Target: enamine deaminase RidA from *Amycolatopsis australiensis*.

Target sequence: MVTIERQNPPGLHTPPGYHHVTTTTARRTVYLAGQCPLSPAGEVVAGGLARQVAQVASNTAAALAAAGATPADVVRTVIYVVTTERETLSEVWAQLTTSEIAEAFTSASTLLGVAQLGYPGQLVELEVTAALD

Starting binder, a 79-residue minibinder: SKDIELIKDKDGDLFFIYKEDPKLPPEERLKLARKNRDKIKKILEKELKKFNKKNKKEKYRPVSFFIDDKGIYALIEPE

The structures and the rankings described here all come from computation; no affinity has been measured.

### Variant 1: D11G

The first baseline is the starting design. Binder residue D11 sits in a loop, where it rests against target G48 and its side chain hydrogen-bonds to the backbone of target L49. The replacement, D11G, takes away both the side chain and its negative charge.

In silico, this variant ranks level with the baseline, which stays as it is. G11 only grazes target G47 and G48, and the bond to L49 is gone. The likely reading is that the D11 side chain adds little to the predicted interface that the rest of the binder does not already supply.

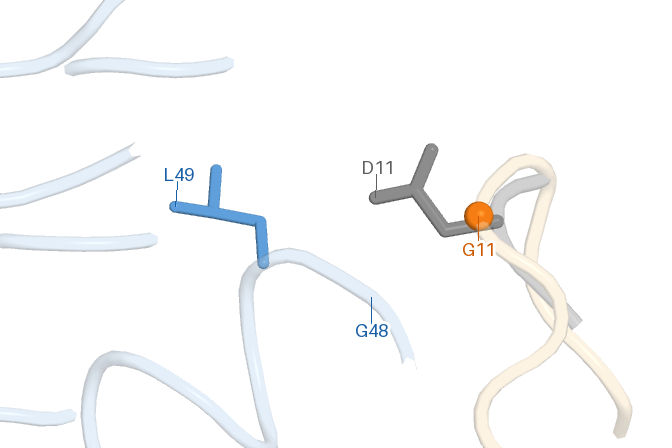
Close-up of D11G with the old side chain in gray, the new one in orange and target residues G48 and L49 in blue. Throughout, dashed lines are the polar contacts of just the one model drawn; the text counts only contacts that most of the models share.

### Variant 2: R34K

Binder residue R34 lies on helix 1, at the edge of the interface, with only a faint contact to target T98. The replacement R34K keeps the positive charge but swaps arginine's broad, flat end group for lysine's slimmer one.

The variant outperforms the baseline in silico, so K34 is carried forward. Its contact with target T98 is as slight as before. The contacts therefore do not explain the gain; all that can be said is that a positive charge is retained here.

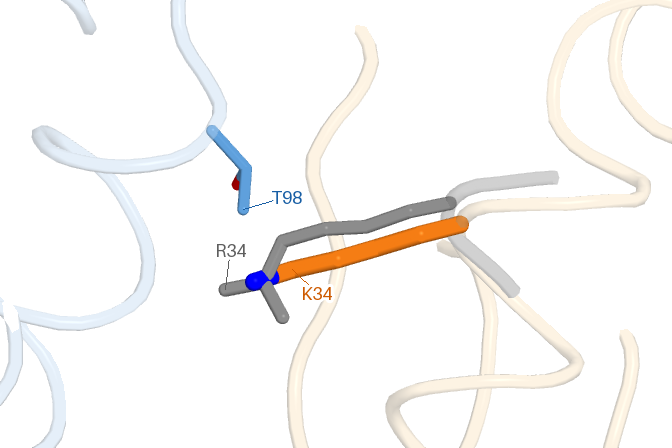
Close-up of R34K, with target residue T98 drawn.

### Variant 3: F16L and K56P

Neither binder residue has a lasting contact with the target. F16 is on strand 2 and K56 is in a loop. F16L trades an aromatic side chain for a smaller greasy one, while K56P removes a positive charge and introduces proline, which restricts the backbone.

Together the two replacements underperform the baseline in silico, and neither is kept. L16 and P56 still do not reach the target, but binder E77, far along the chain, no longer rests against target R51. An indirect effect through the binder's own fold is a reasonable inference, though the pair cannot show which replacement is responsible.

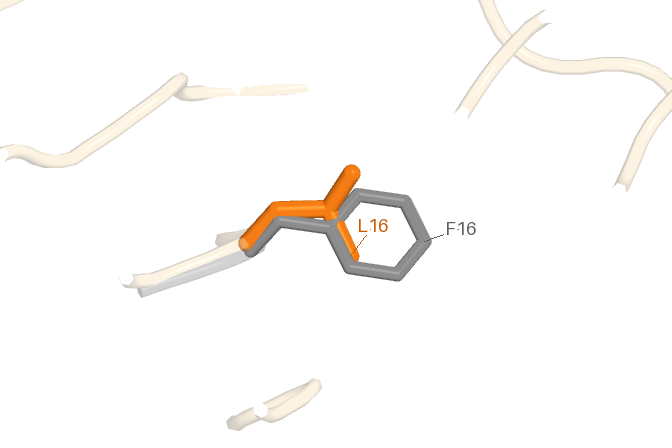
Close-up of F16L, with no target residue near enough to be drawn.

### Variant 4: E77A

Binder residue E77, on strand 4, lies against target R51 and forms a salt bridge with it. E77A cuts the side chain back to a single methyl group and removes the negative charge.

This variant underperforms the baseline, which remains in place. A77 has only a trace of contact with target R51, although binder L75 now settles against target A50. Since this is the only replacement, the loss can be assigned to it, and the missing charge partner for R51 is the likely cause.

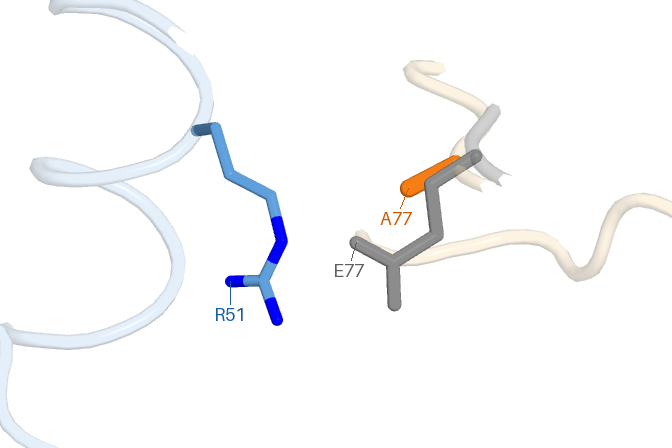
Close-up of E77A, with target residue R51 drawn.

### Variant 5: I67Q and E77D

Binder I67, on strand 3, hydrogen-bonds through its own backbone to target T98 and covers that residue with its side chain. E77 again pairs with target R51. I67Q makes the first side chain polar; E77D keeps the acid but shortens its reach.

The pair underperforms in silico and is dropped. Yet Q67 keeps both its backbone bond and its packing on T98, D77 keeps the salt bridge and packing on R51, and binder F66 gains a contact with T98. The listed contacts do not account for the poorer ranking, and the two replacements cannot be separated.

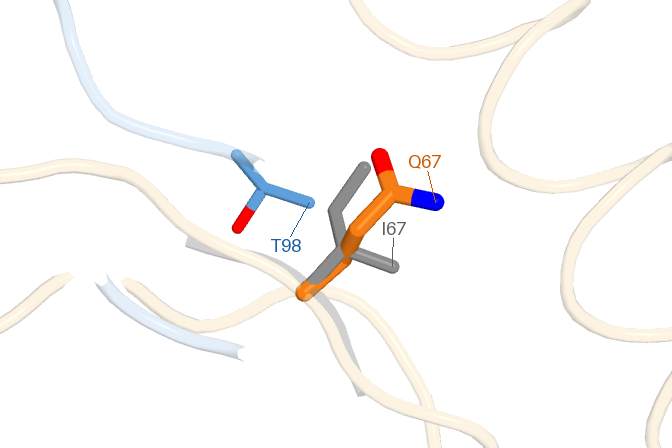
Close-up of I67Q, with target residue T98 drawn.

### Variant 6: D11E and F66E

D11 has the loop contacts described earlier, with target G48 and L49. Binder F66, on strand 3, lays its aromatic ring against target Q95. D11E lengthens an acid; F66E exchanges a large, greasy ring for a charged chain.

The variant falls far behind the baseline in silico, and the baseline stands. The prediction no longer settles on a trustworthy placement of the binder, so there are no new contacts to interpret. Putting a charge where an aromatic ring had been is a plausible cause, but D11E came along with it and may share the blame.

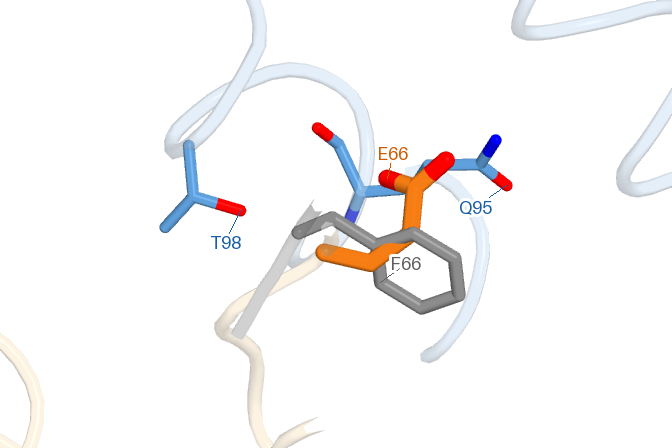
Close-up of F66E laid onto the earlier design's pose, with target residues Q95 and T98 drawn.

### Variant 7: D11N and I67S

D11N keeps a polar side chain of similar size but drops the charge near target G48 and L49. I67S replaces the greasy side chain over target T98 with a small polar one.

In silico this variant matches the baseline, and neither replacement is adopted. N11 makes only light contact with G48 and L49. S67 retains the backbone bond to T98 but loses the packing, while binder K10 picks up a hydrogen bond to target T88. That new bond may offset some of what is lost, though this is only an inference.

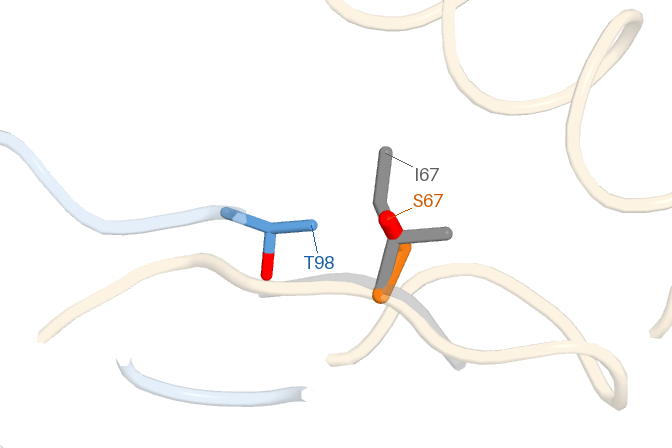
Close-up of I67S, with target residue T98 drawn.

### Variant 8: E58Q and F65S

Binder E58 sits in a loop away from the target, and F65, on strand 3, has just a marginal contact with target T98. E58Q removes a negative charge; F65S replaces an aromatic ring with a small polar side chain.

The pair outperforms the baseline in silico, and both Q58 and S65 are carried forward. Q58 still touches nothing on the target, and S65 has the same marginal contact with T98. Binder D11 even loses its hydrogen bond to L49. The interface offers no explanation for the gain, and credit cannot be divided between the two.

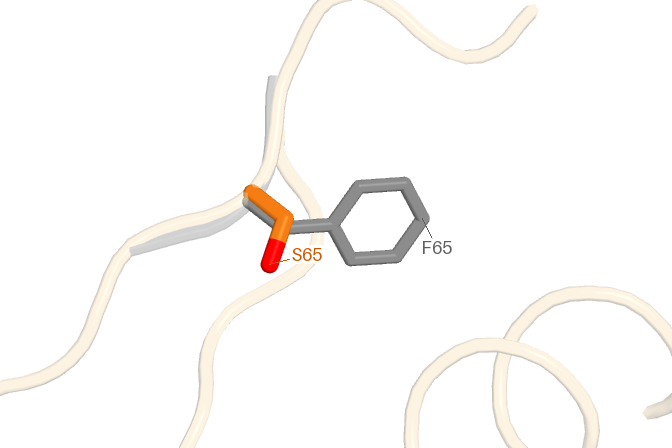
Close-up of F65S, with no target residue near enough to be drawn.

### Variant 9: R37K and P62L

In the current baseline, binder R37 on helix 1 hydrogen-bonds through its side chain to the backbone of target T98 and also packs on that residue. P62, on strand 3, is clear of the target. R37K keeps the charge with a slimmer end group; P62L puts a flexible greasy side chain in place of proline.

The variant underperforms in silico, leaving the baseline unchanged. K37 still bonds to the T98 backbone but no longer packs there, and L62 remains out of reach. The thinner lysine may cover T98 less well, although P62L could also contribute.

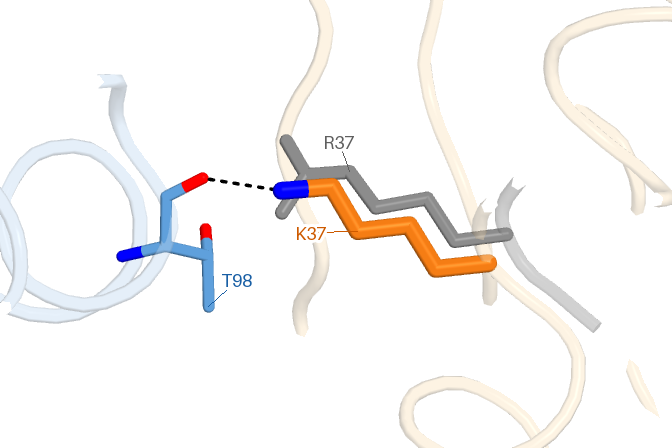
Close-up of R37K, with target residue T98 drawn.

### Variant 10: D13T and F66S

Binder D13, on strand 2, hydrogen-bonds through its side chain to the backbone of target G48, A50 and R51, and packs on G48 and A50. F66 covers target Q95. D13T gives up the acid for a smaller, neutral side chain; F66S gives up the ring.

This variant drops far below the baseline, which is retained. No dependable placement of the binder emerges. Losing the acid that engages three target residues, the ring over Q95, or both could be the reason.

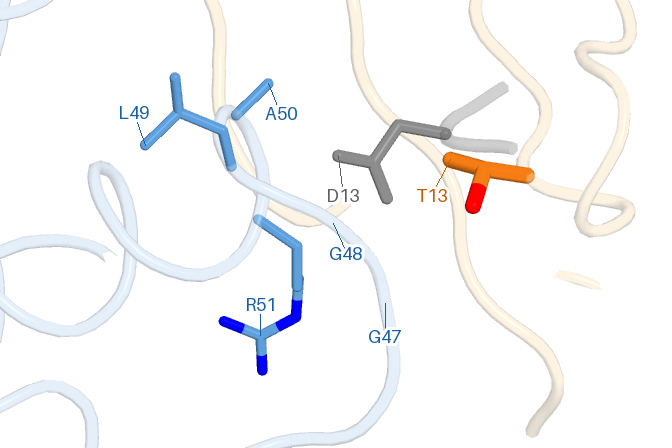
Close-up of D13T laid onto the earlier design's pose, with target residues G47, G48, L49, A50 and R51 drawn.

### Variant 11: F15L and R37K

Binder F15, on strand 2, packs its ring on target A50. F15L leaves a smaller, non-aromatic side chain, and R37K repeats the lysine replacement facing target T98.

Again the ranking is worse than the baseline's, and nothing is carried forward. L15 has no lasting contact with the target; K37 keeps its bond to the T98 backbone without the packing. Leucine's smaller size may explain the lost contact with A50, but the overall result belongs to the pair.

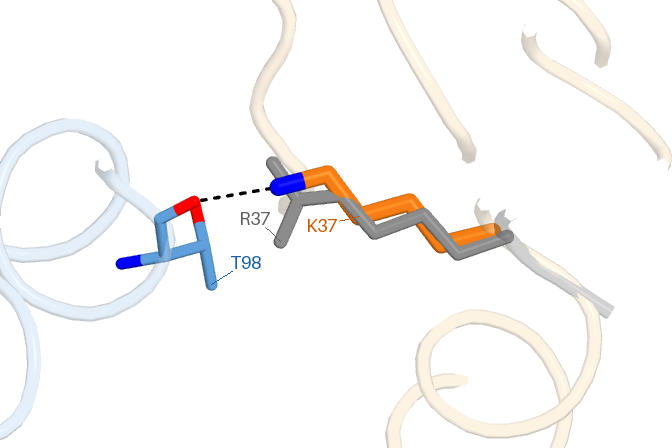
Close-up of R37K in the variant that also carries F15L, with target residue T98 drawn.

### Variant 12: Y18F and I43E

Y18 on strand 2 and I43 on helix 1 both lie away from the target. Y18F removes a hydroxyl group, and I43E turns a greasy side chain into an acid.

In silico the variant performs on a par with the baseline, which is kept. Neither F18 nor E43 gains a target contact, in keeping with positions that have little direct say in the interface.

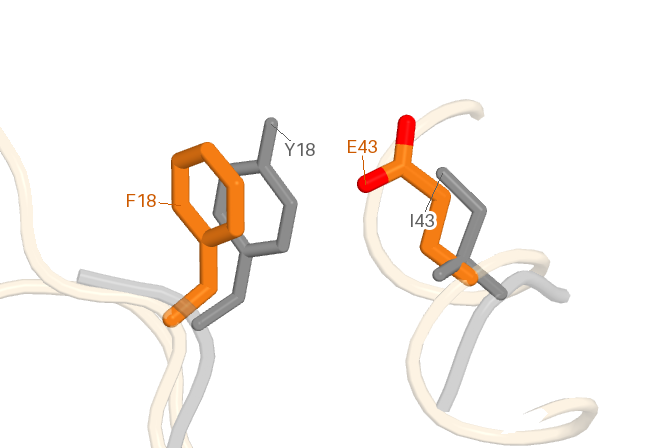
Close-up of Y18F and I43E, with no target residue near enough to be drawn.

### Variant 13: R37K

Here the lysine replacement stands alone. R37 both bonds to the backbone of target T98 and packs on it.

The variant underperforms the baseline, so R37 stays. K37 has only a faint contact with T98. With no other change present, the loss belongs to R37K: positive charge alone seems insufficient, and arginine's larger end group probably suits this spot better.

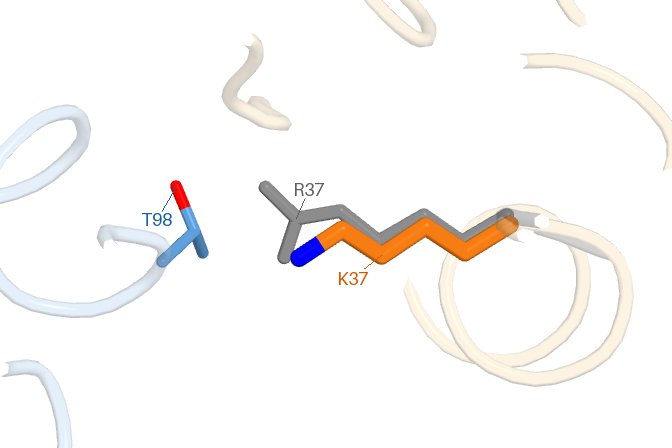
Close-up of R37K as a single replacement, with target residue T98 drawn.

### Variant 14: D68G and E77D

Binder D68, on strand 3, brushes target A94, while E77 pairs with target R51. D68G removes a charged side chain and loosens the backbone; E77D shortens the acid.

The variant underperforms by a wide margin, and the baseline holds. G68 loses its slight contact, yet D77 keeps both packing and salt bridge. Binder F66 gains packing on target T98, and binder R61 comes close to R51, where two positive charges should repel. That repulsion may hurt, but it hardly accounts for so large a drop.

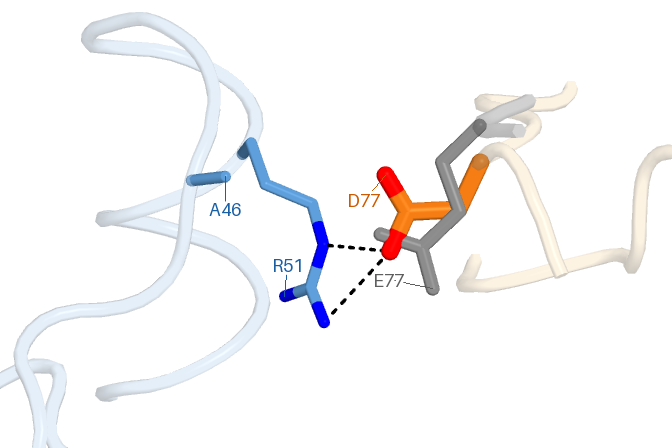
Close-up of E77D, with target residues A46 and R51 drawn.

### Variant 15: K10I and S64Q

Binder K10, in a loop, lightly touches target T88; S64, on strand 3, does the same with target A54 and Q95. K10I swaps a charge for a greasy branched side chain, and S64Q puts a longer polar chain in a small residue's place.

The result is far worse than the baseline, which is unchanged. The binder's placement is no longer predicted with confidence. Crowding by the longer Q64 is possible, as is the loss of K10's charge; the pair does not distinguish them.

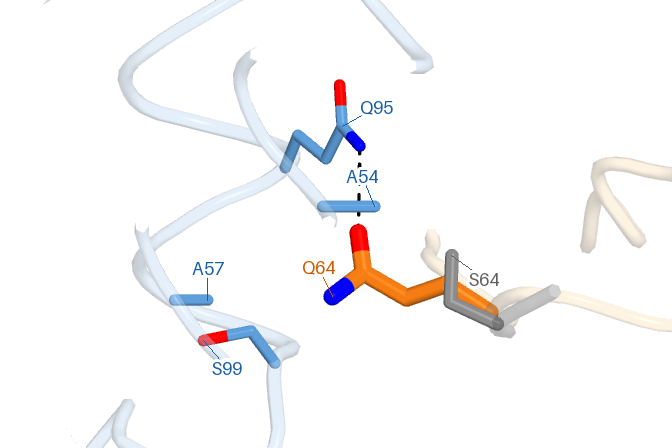
Close-up of S64Q, with target residues A54, A57, Q95 and S99 drawn.

### Variant 16: D9L

Binder D9, on strand 1, makes slight contact with target A50. D9L replaces its acid with a greasy side chain.

This variant trails the baseline by a large margin, and D9 is retained. The predicted placement becomes unreliable. As a single replacement, D9L is responsible, and the loss of negative charge is a likely factor, though so light a contact does not explain the scale of the effect.

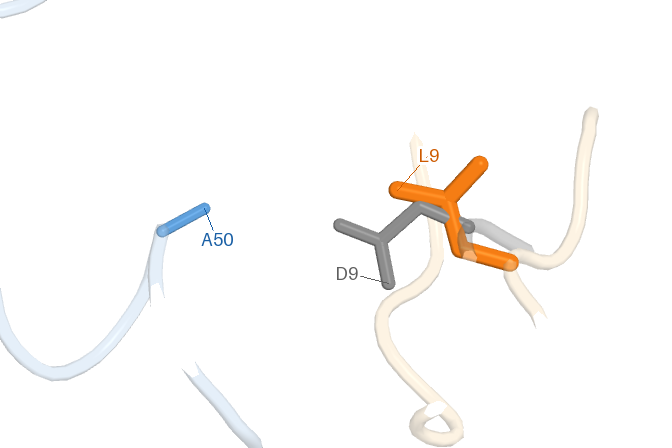
Close-up of D9L, with target residue A50 drawn.

### Variant 17: D38K

Binder D38, on helix 1, has no lasting contact with the target. D38K reverses its charge.

The variant and the baseline are evenly ranked in silico, and the baseline is kept. K38 does not reach the target either, which probably explains why the reversal matters so little.

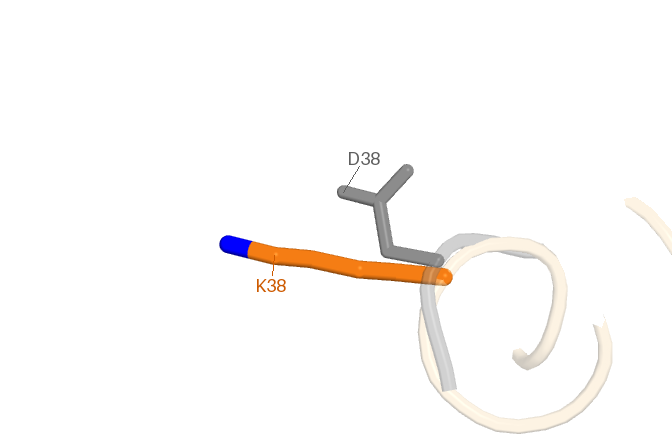
Close-up of D38K, with no target residue near enough to be drawn.

### The final design

The best design carries R34K, E58Q and F65S, and it outperforms the starting design in silico.

Final binder: SKDIELIKDKDGDLFFIYKEDPKLPPEERLKLAKKNRDKIKKILEKELKKFNKKNKKQKYRPVSSFIDDKGIYALIEPE

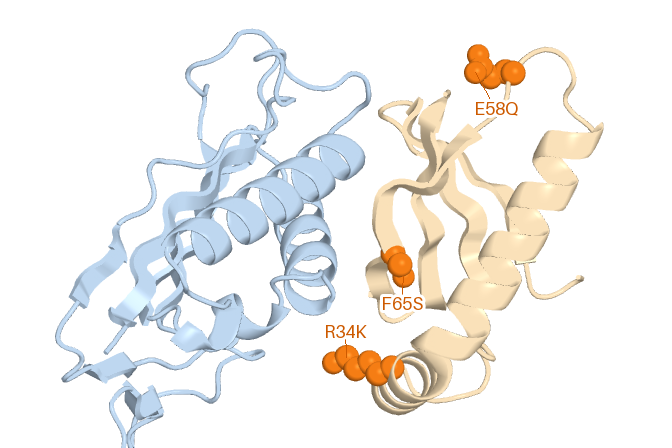
The whole final complex, with the target in pale blue, the binder in pale orange and the side chains that differ from the start as orange spheres.

### What this target wants from a binder

The predictions favor an acid at binder position 77 to pair with target R51: alanine alone is worse there, and aspartate keeps the salt bridge but appears only in losing pairs. They also favor arginine at position 37, beside target T98, since lysine alone ranks lower.

D13, which engages the backbone of target G48, A50 and R51, is best kept acidic, and F66 is best kept aromatic over target Q95. Both lessons remain provisional, because those positions were changed only in combination. The same caution applies to F15 on target A50. D9 deserves protection despite its slight contact, as leucine alone is strongly disfavored.

Position 11 is more forgiving: glycine alone is neutral, and asparagine is neutral in a pair. At position 67, serine is tolerated alongside D11N, while glutamine appears in a losing pair, so the need for a greasy side chain over T98 is unsettled.

The gains come from residues with little or no target contact, so the edge of the interface is worth exploring. Distance is no guarantee of safety, though, as F16L with K56P shows. Above all, avoid stripping the acid that faces R51 or thinning the arginine at T98.